The target, a HicA family toxin from a type II toxin-antitoxin system of Actinomycetes: MPNFPACRGRELLAAVKRLGYTVTRQSGSHRTMEAPGRPRLLFSFHDNAEVPPGLVRKVLVRDIGLDVDTALDILKG

The starting binder, a nanobody numbered sequentially along its chain: EVQLVESGGGLVQPGGSLRLSCAASGRTSSIIVMGWFRQAPGQEREFVALILWRSGSTDYSDSAKGRFTISRDNAKNTVYLQMNSLKPEDTGVYFCAAFGRGRGGDYYWGQGTQVTVSS

Co-folded model of the target and the binder:
């Protein structure tokens, strides 16, 4: 199982934006992300927070449904 | 900026096939992702397929899996959608999309090409 990197909140945000997500609501550090035909995401971290590898993997693979290689590719940008 | 021009839409019977093309021009060296979205009458636009430009990795909606294939020709800056086993529920306007470099970049959208699946 490939290791996922930790990243900054803004880096994960950028990755999901590459999949068509936009911020539709923001309240403090909570952002609702939506994309046509994809599951709604709720991020609870601000741009500078460190997002641990497990949460990065959960968002991209479990919540969004990307395979691991595609998830790692979209993180690289 | 990037400009996208779709082609290949048309009228086809259920079970038929179509191949959509989308040619990108402008600042194409910044493209990271290209893909297809569609919008049926009275519905919201929905994801169909995407391809990561460098790696060729793909992702498909549940409705597209097993029937549609996205591919690319990097030399022509063109993405294709091969649509097989078409069903009436595939009817809609198919939009090409591209996402460029940067954390705050926006999707670029084409004008759309109509696909109609009707007996």
């Amino acid at each position: 199982m490939p290791n996922f990197p930790a990243c900054r909140g803004r880096e994960l945000l950028a990755a999901v934006k590459r999949l068509g997500y936009t911020v539709t609501r923001q309240s403090g550090s909570h952002r609702t992300m939506e994309a046509p035909g994809r599951p709604r995401l709720l991020f609870s971290f601000h741009d500078n927070a460190e997002v641990p590898p497990g949460l990065v993997r959960k968002v991209l693979v479990r919540d969004i449904g990307l395979d691991v290689d595609t998830a790692l590719d979209i993180l690289k940008g | 900026e990037v400009q996208l021009v779709e082609s290949g839409g048309g009228l086809v019977q259920p079970g038929g096939s179509l191949r959509l093309s989308c040619a990108a021009s402008g600042r194409t060296s910044s493209i990271i992702v290209m893909g297809w979205f569609r919008q049926a009458p009275g519905q919201e636009r929905e994801f169909v397929a995407l391809i990561l430009w460098r790696s060729g990795s793909t992702d498909y909606s549940d409705s597209a899996k097993g029937r549609f294939t996205i591919s690319r020709d990097n030399a022509k800056n063109t993405v294709y959608l091969q649509m097989n086993s078409l069903k009436p529920e595939d009817t809609g306007v198919y939009f090409c999309a591209a996402f460029g470099r940067g954390r705050g970049g926006d999707y670029y959208w084409g004008q759309g090409t109509q696909v109609t699946v009707s007996s």

The site spanned the target's helical residues K17 to L19 and D69 to I74, with nearby loops carrying G20, Y21, P36, R38, L66 and G77. At the start, the binder's CDR1 and CDR3 lay against target R18, its CDR2 reached L19, R38 and the helix around D73, and its framework rested on P36. All structures were predicted, and each outcome came from comparing computed interface scores, not from measurement.

The first variant, L52I/F99K, was inferior by the score to the starting design. Binder L52 in CDR2 had packed against target D73 and I74, and F99 in CDR3 against R18. Lysine would bring a positive charge near that arginine, but the variant could not be docked reliably, so the cause stayed uncertain.

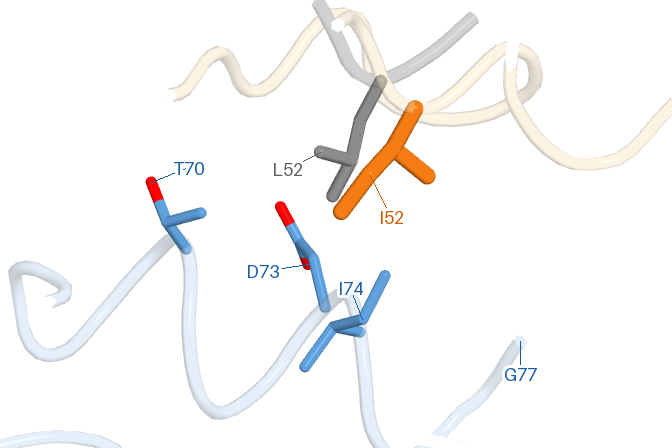
L52I near target T70, D73, I74 and G77, with the old side chain gray, the new one orange and target residues blue. These views use one predicted model apiece and draw its polar contacts as dashes; only those that persist from model to model count as bonds in the text.

With S57R/Y107Q, the modelled interaction got stronger. In CDR2, serine 57 had hydrogen-bonded to target D73; the longer, positive arginine formed salt bridges with both D69 and D73. In CDR3, tyrosine 107 had rested on target G20, whereas the glutamine amide hydrogen-bonded to the backbone of K17 and Y21. Framework R45 also settled against target P36. Either substitution could have helped, and both were carried forward as the current lead.

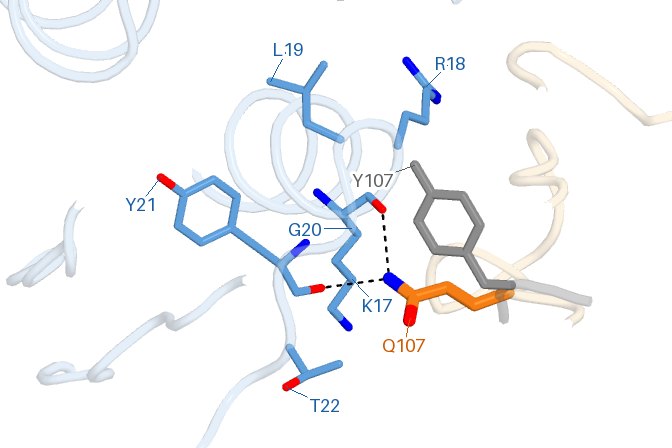
Y107Q beside target K17 to T22.

S55L/F99I/G105T scored far below that lead. Leucine could not supply the hydrogen bond from binder S55 to target D73, and isoleucine lacked the flat ring that F99 now laid across target R18, L19 and G20. Binder G105 had only grazed K17. No dependable pose emerged to test these explanations.

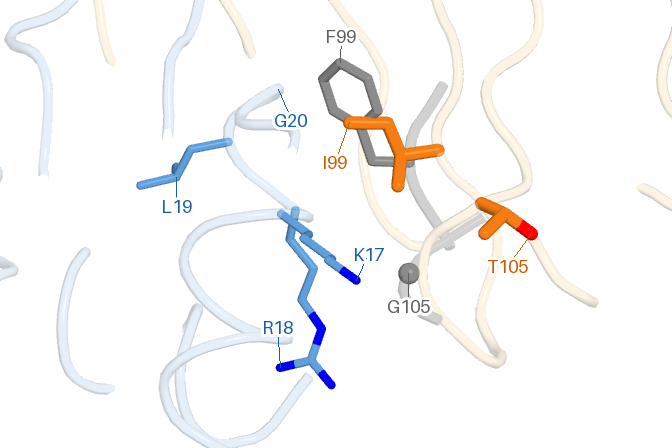
F99I and G105T beside target K17 to G20.

F99M/Q107W weakened the modelled interaction. Methionine retained target R18 but let go of L19 and G20, while tryptophan traded the glutamine's backbone hydrogen bonds for packing on R18. Crowding around that arginine apparently made a poor substitute for broader coverage.

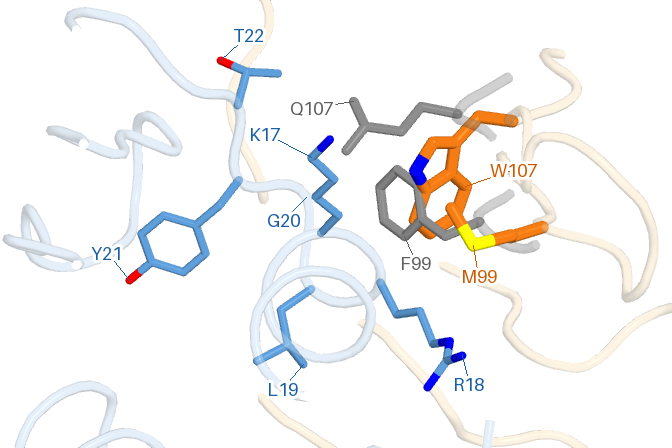
F99M and Q107W beside target K17 to T22.

L52I/R103D proved far superior by the score. Isoleucine kept the leucine's packing on target D73 and I74 but lost T70. In CDR3, R103 had held no steady contact, and aspartate only brushed target R10 and A14, although binder R101 gained a backbone hydrogen bond to R18. Reversing the charge near the positive R10 may have helped, but the contacts hardly explained so large a gain. This variant became the current lead.

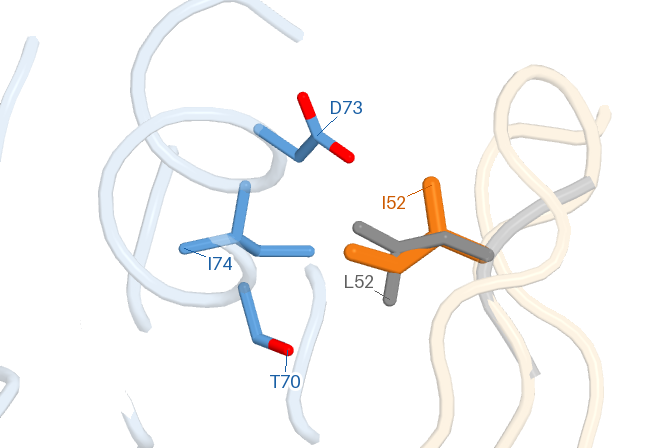
L52I beside target T70, D73 and I74.

The modelled interaction became much weaker with V33T/R57Y. In CDR1, threonine exchanged the valine's packing on target R18 for a hydrogen bond to its backbone. Tyrosine 57 leaned on target D73 without the arginine's salt bridges, and binder D59 left L66. An uncharged ring plausibly suited the acidic patch poorly, though neither substitution was tested alone.

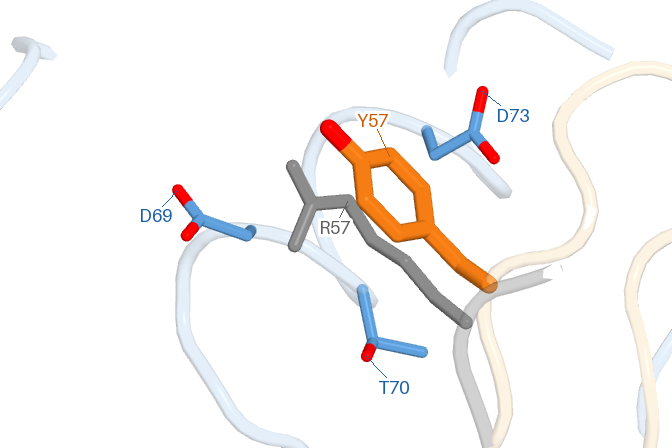
R57Y beside target D69, T70 and D73.

L50V/R57K/G100N was also far inferior. Shortening CDR2's L50 to valine left it barely reaching target L19, and lysine kept the salt bridge to D73 but not to D69. Asparagine 100 added a backbone hydrogen bond to target R18, which glycine had only skimmed. Binder F99 also lost L19, and F37 and R45 lost P36, suggesting that looser packing outweighed the new bond.

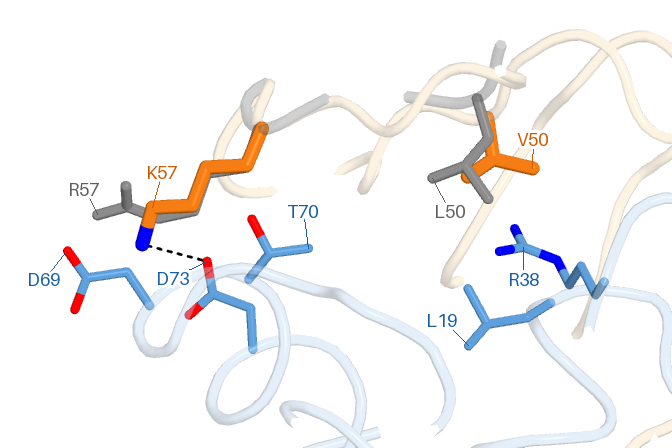
R57K and L50V with target L19, R38, D69, T70 and D73.

For R57K/D103G, the score was inferior to the current lead's. Lysine, whose charged tip is narrower than arginine's, still packed on target D69 and D73 but paired only with D73. Glycine 103 gave up the negative charge near target R10 and merely grazed K17. Either electrostatic loss could have mattered.

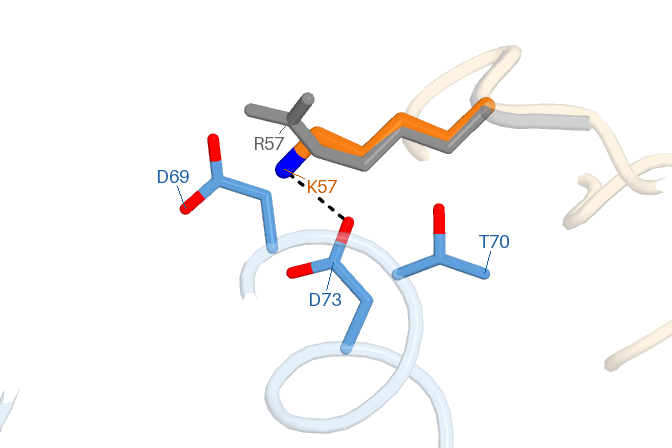
R57K beside target D69, T70 and D73.

R57F/Q107R sharply weakened the modelled interaction. Phenylalanine, unable to pair with the aspartates, lay on target L66 and T70 instead. Arginine 107 kept the backbone hydrogen bond to target Y21 but lost K17 and G20. A new salt bridge from binder R54 to D73 evidently did not compensate, and framework packing on P36 loosened.

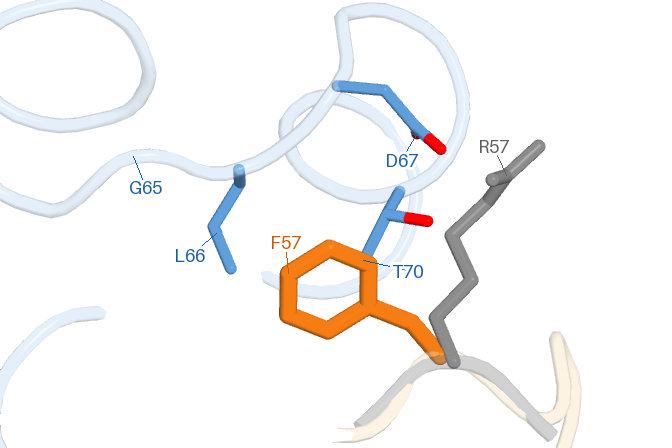
R57F near target G65, L66, D67 and T70, with the old binder superimposed on the new pose.

I52A/Q107I came out far inferior by the score. Alanine was too short to keep the isoleucine's contact with target I74, and the nonpolar isoleucine 107 found no lasting partner where glutamine had bonded to the backbone. The binder shifted, and its framework lost both packing and the backbone hydrogen bond from F47 at target P36.

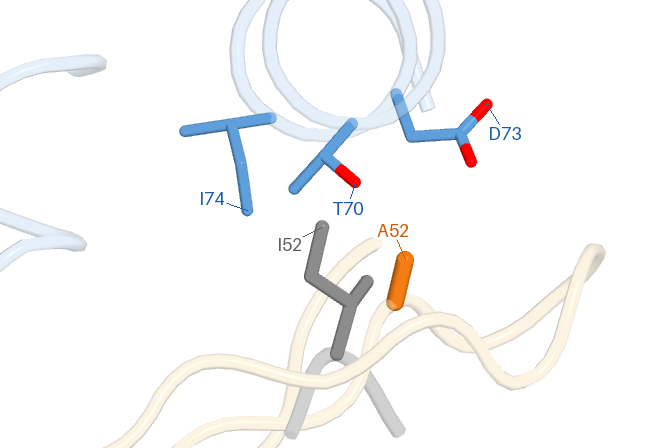
I52A beside target T70, D73 and I74.

V33L/D59M/G102R produced a much weaker modelled interaction. In CDR2, methionine replaced the aspartate's salt bridge to target R38 with packing on L19, L66, T70 and I74. Leucine 33 scarcely met target R18, where valine had packed, and arginine 102, replacing a glycine that grazed A14, only brushed R18. The binder moved and lost packing on P36, so the extra hydrophobic contact may have cost it its overall fit.

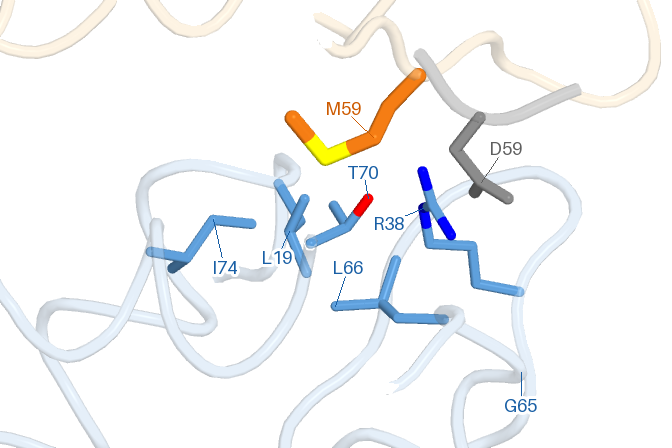
D59M among target L19, R38, G65, L66, T70 and I74.

By the score, L50F/S55A was far inferior. Phenylalanine extended the leucine's contact with target L19 to R38, L66 and T70, while binder D59 lost L66. Alanine still touched target D73 but had no hydroxyl to bond with it. The ring may have crowded its neighbours, or the missing hydrogen bond may have dominated.

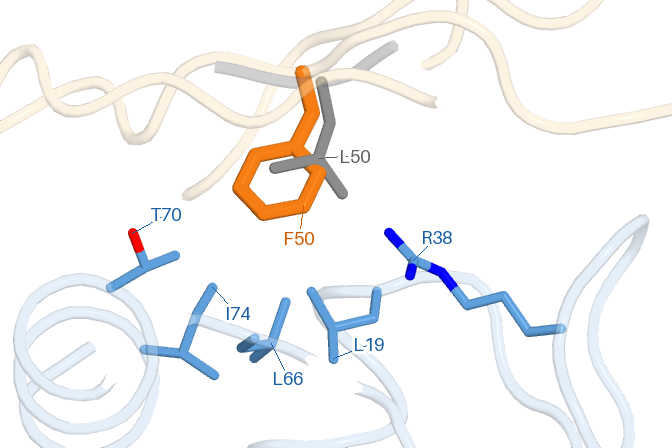
L50F among target L19, R38, L66, T70 and I74.

T58Y/F99I made the modelled interaction much weaker. CDR2 position 58 hardly reached target T70 with either side chain. Isoleucine 99 held only R18, giving up L19 and G20, and binder Q107 lost its bond to the K17 backbone. The contacts pointed to the missing ring as the likelier cause.

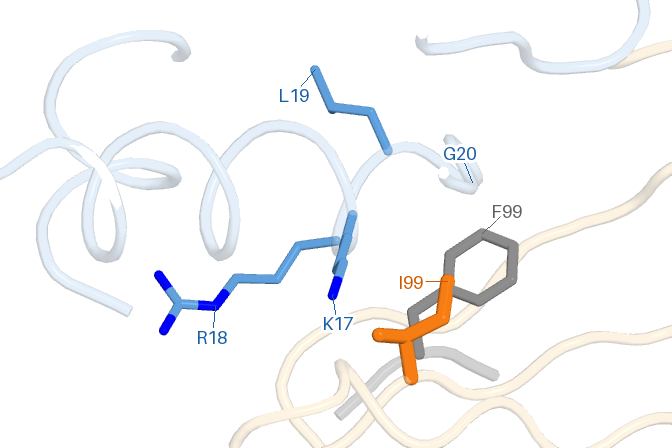
F99I beside target K17 to G20.

R57H/F99L likewise scored far below the current lead. Histidine packed on target D69 and T70 and replaced the salt bridges with a hydrogen bond to D73. Leucine 99, like methionine and isoleucine, covered only R18, suggesting again that a ring was needed to span this stretch. Binder V33 lost R18, and framework packing on P36 slipped.

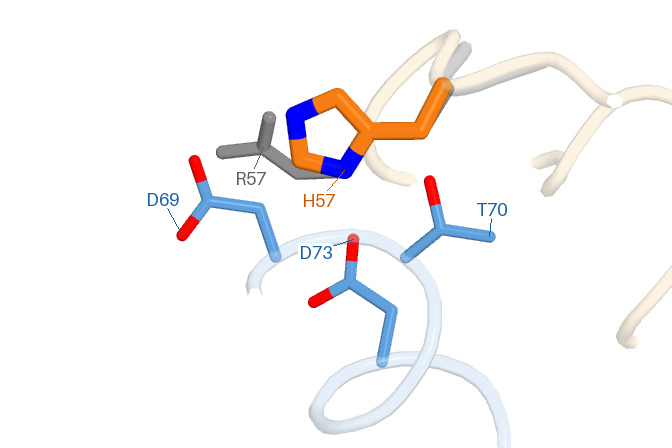
R57H beside target D69, T70 and D73.

V33I/F99L/Q107R was far inferior too. It enlarged the valine resting on target R18, removed the ring covering R18 to G20, and replaced the backbone-binding glutamine with a positive residue near K17. The prediction gave no trustworthy arrangement, so the new contacts were unknown.

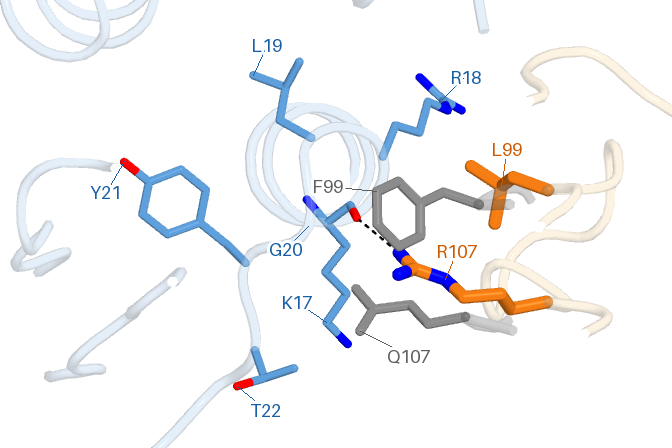
F99L and Q107R beside target K17 to T22.

With I32V/V33T/R57N, the modelled interaction grew stronger. Valine 32 in CDR1 kept the isoleucine's packing on target R18 and G77, and threonine 33 this time both packed on R18 and hydrogen-bonded to its backbone. Asparagine gave up the salt bridges but packed on target T70 and hydrogen-bonded to D73, so a positive charge at 57 was not essential. Binder Q107 moved its backbone bonding from target K17 and Y21 to G20. No single substitution could be credited, and all were kept.

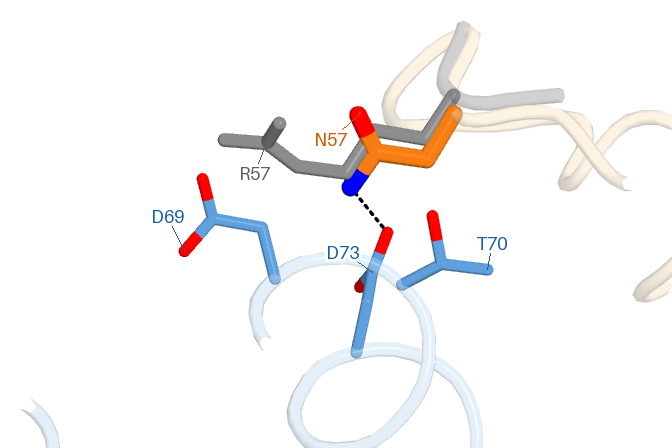
R57N beside target D69, T70 and D73.

This variant was the best overall. It carried I32V/V33T/L52I/S57N/R103D/Y107Q, had a confidently predicted interface and was far superior by the score to the starting design.

Final sequence: EVQLVESGGGLVQPGGSLRLSCAASGRTSSIVTMGWFRQAPGQEREFVALIIWRSGNTDYSDSAKGRFTISRDNAKNTVYLQMNSLKPEDTGVYFCAAFGRGDGGDQYWGQGTQVTVSS

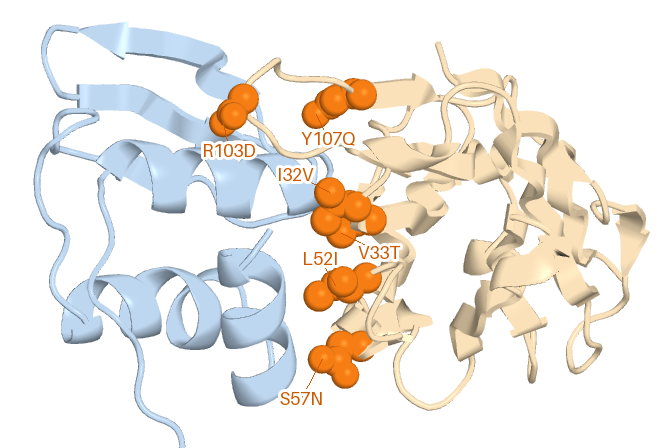
The final complex, with the target pale blue, the binder pale orange and side chains that differ from the start as orange spheres.

The predictions favored a binder that covered target R18 to G20 with phenylalanine at 99 and bonded to the exposed backbone there through T33, Q107 and the main chain of R101. Against the helix around target D73, they favored a small hydrogen-bond donor at 55, asparagine or arginine at 57, and a branched hydrophobic residue at 52 long enough to reach I74. Leucine at 50 suited target L19, aspartate at 59 complemented R38, and framework F37, R45 and F47 held P36. Aspartate at 103, near target R10, accompanied the largest gain, though its role was unproven.

The predictions disfavored variants that removed the ring at 99, put a ring at 57, resized 50, or gave up S55, D59 or Q107. Because substitutions always came in combination, these preferences remained inferences. Added contact was no guide on its own, and many weaker variants had loosened the framework's hold on target P36.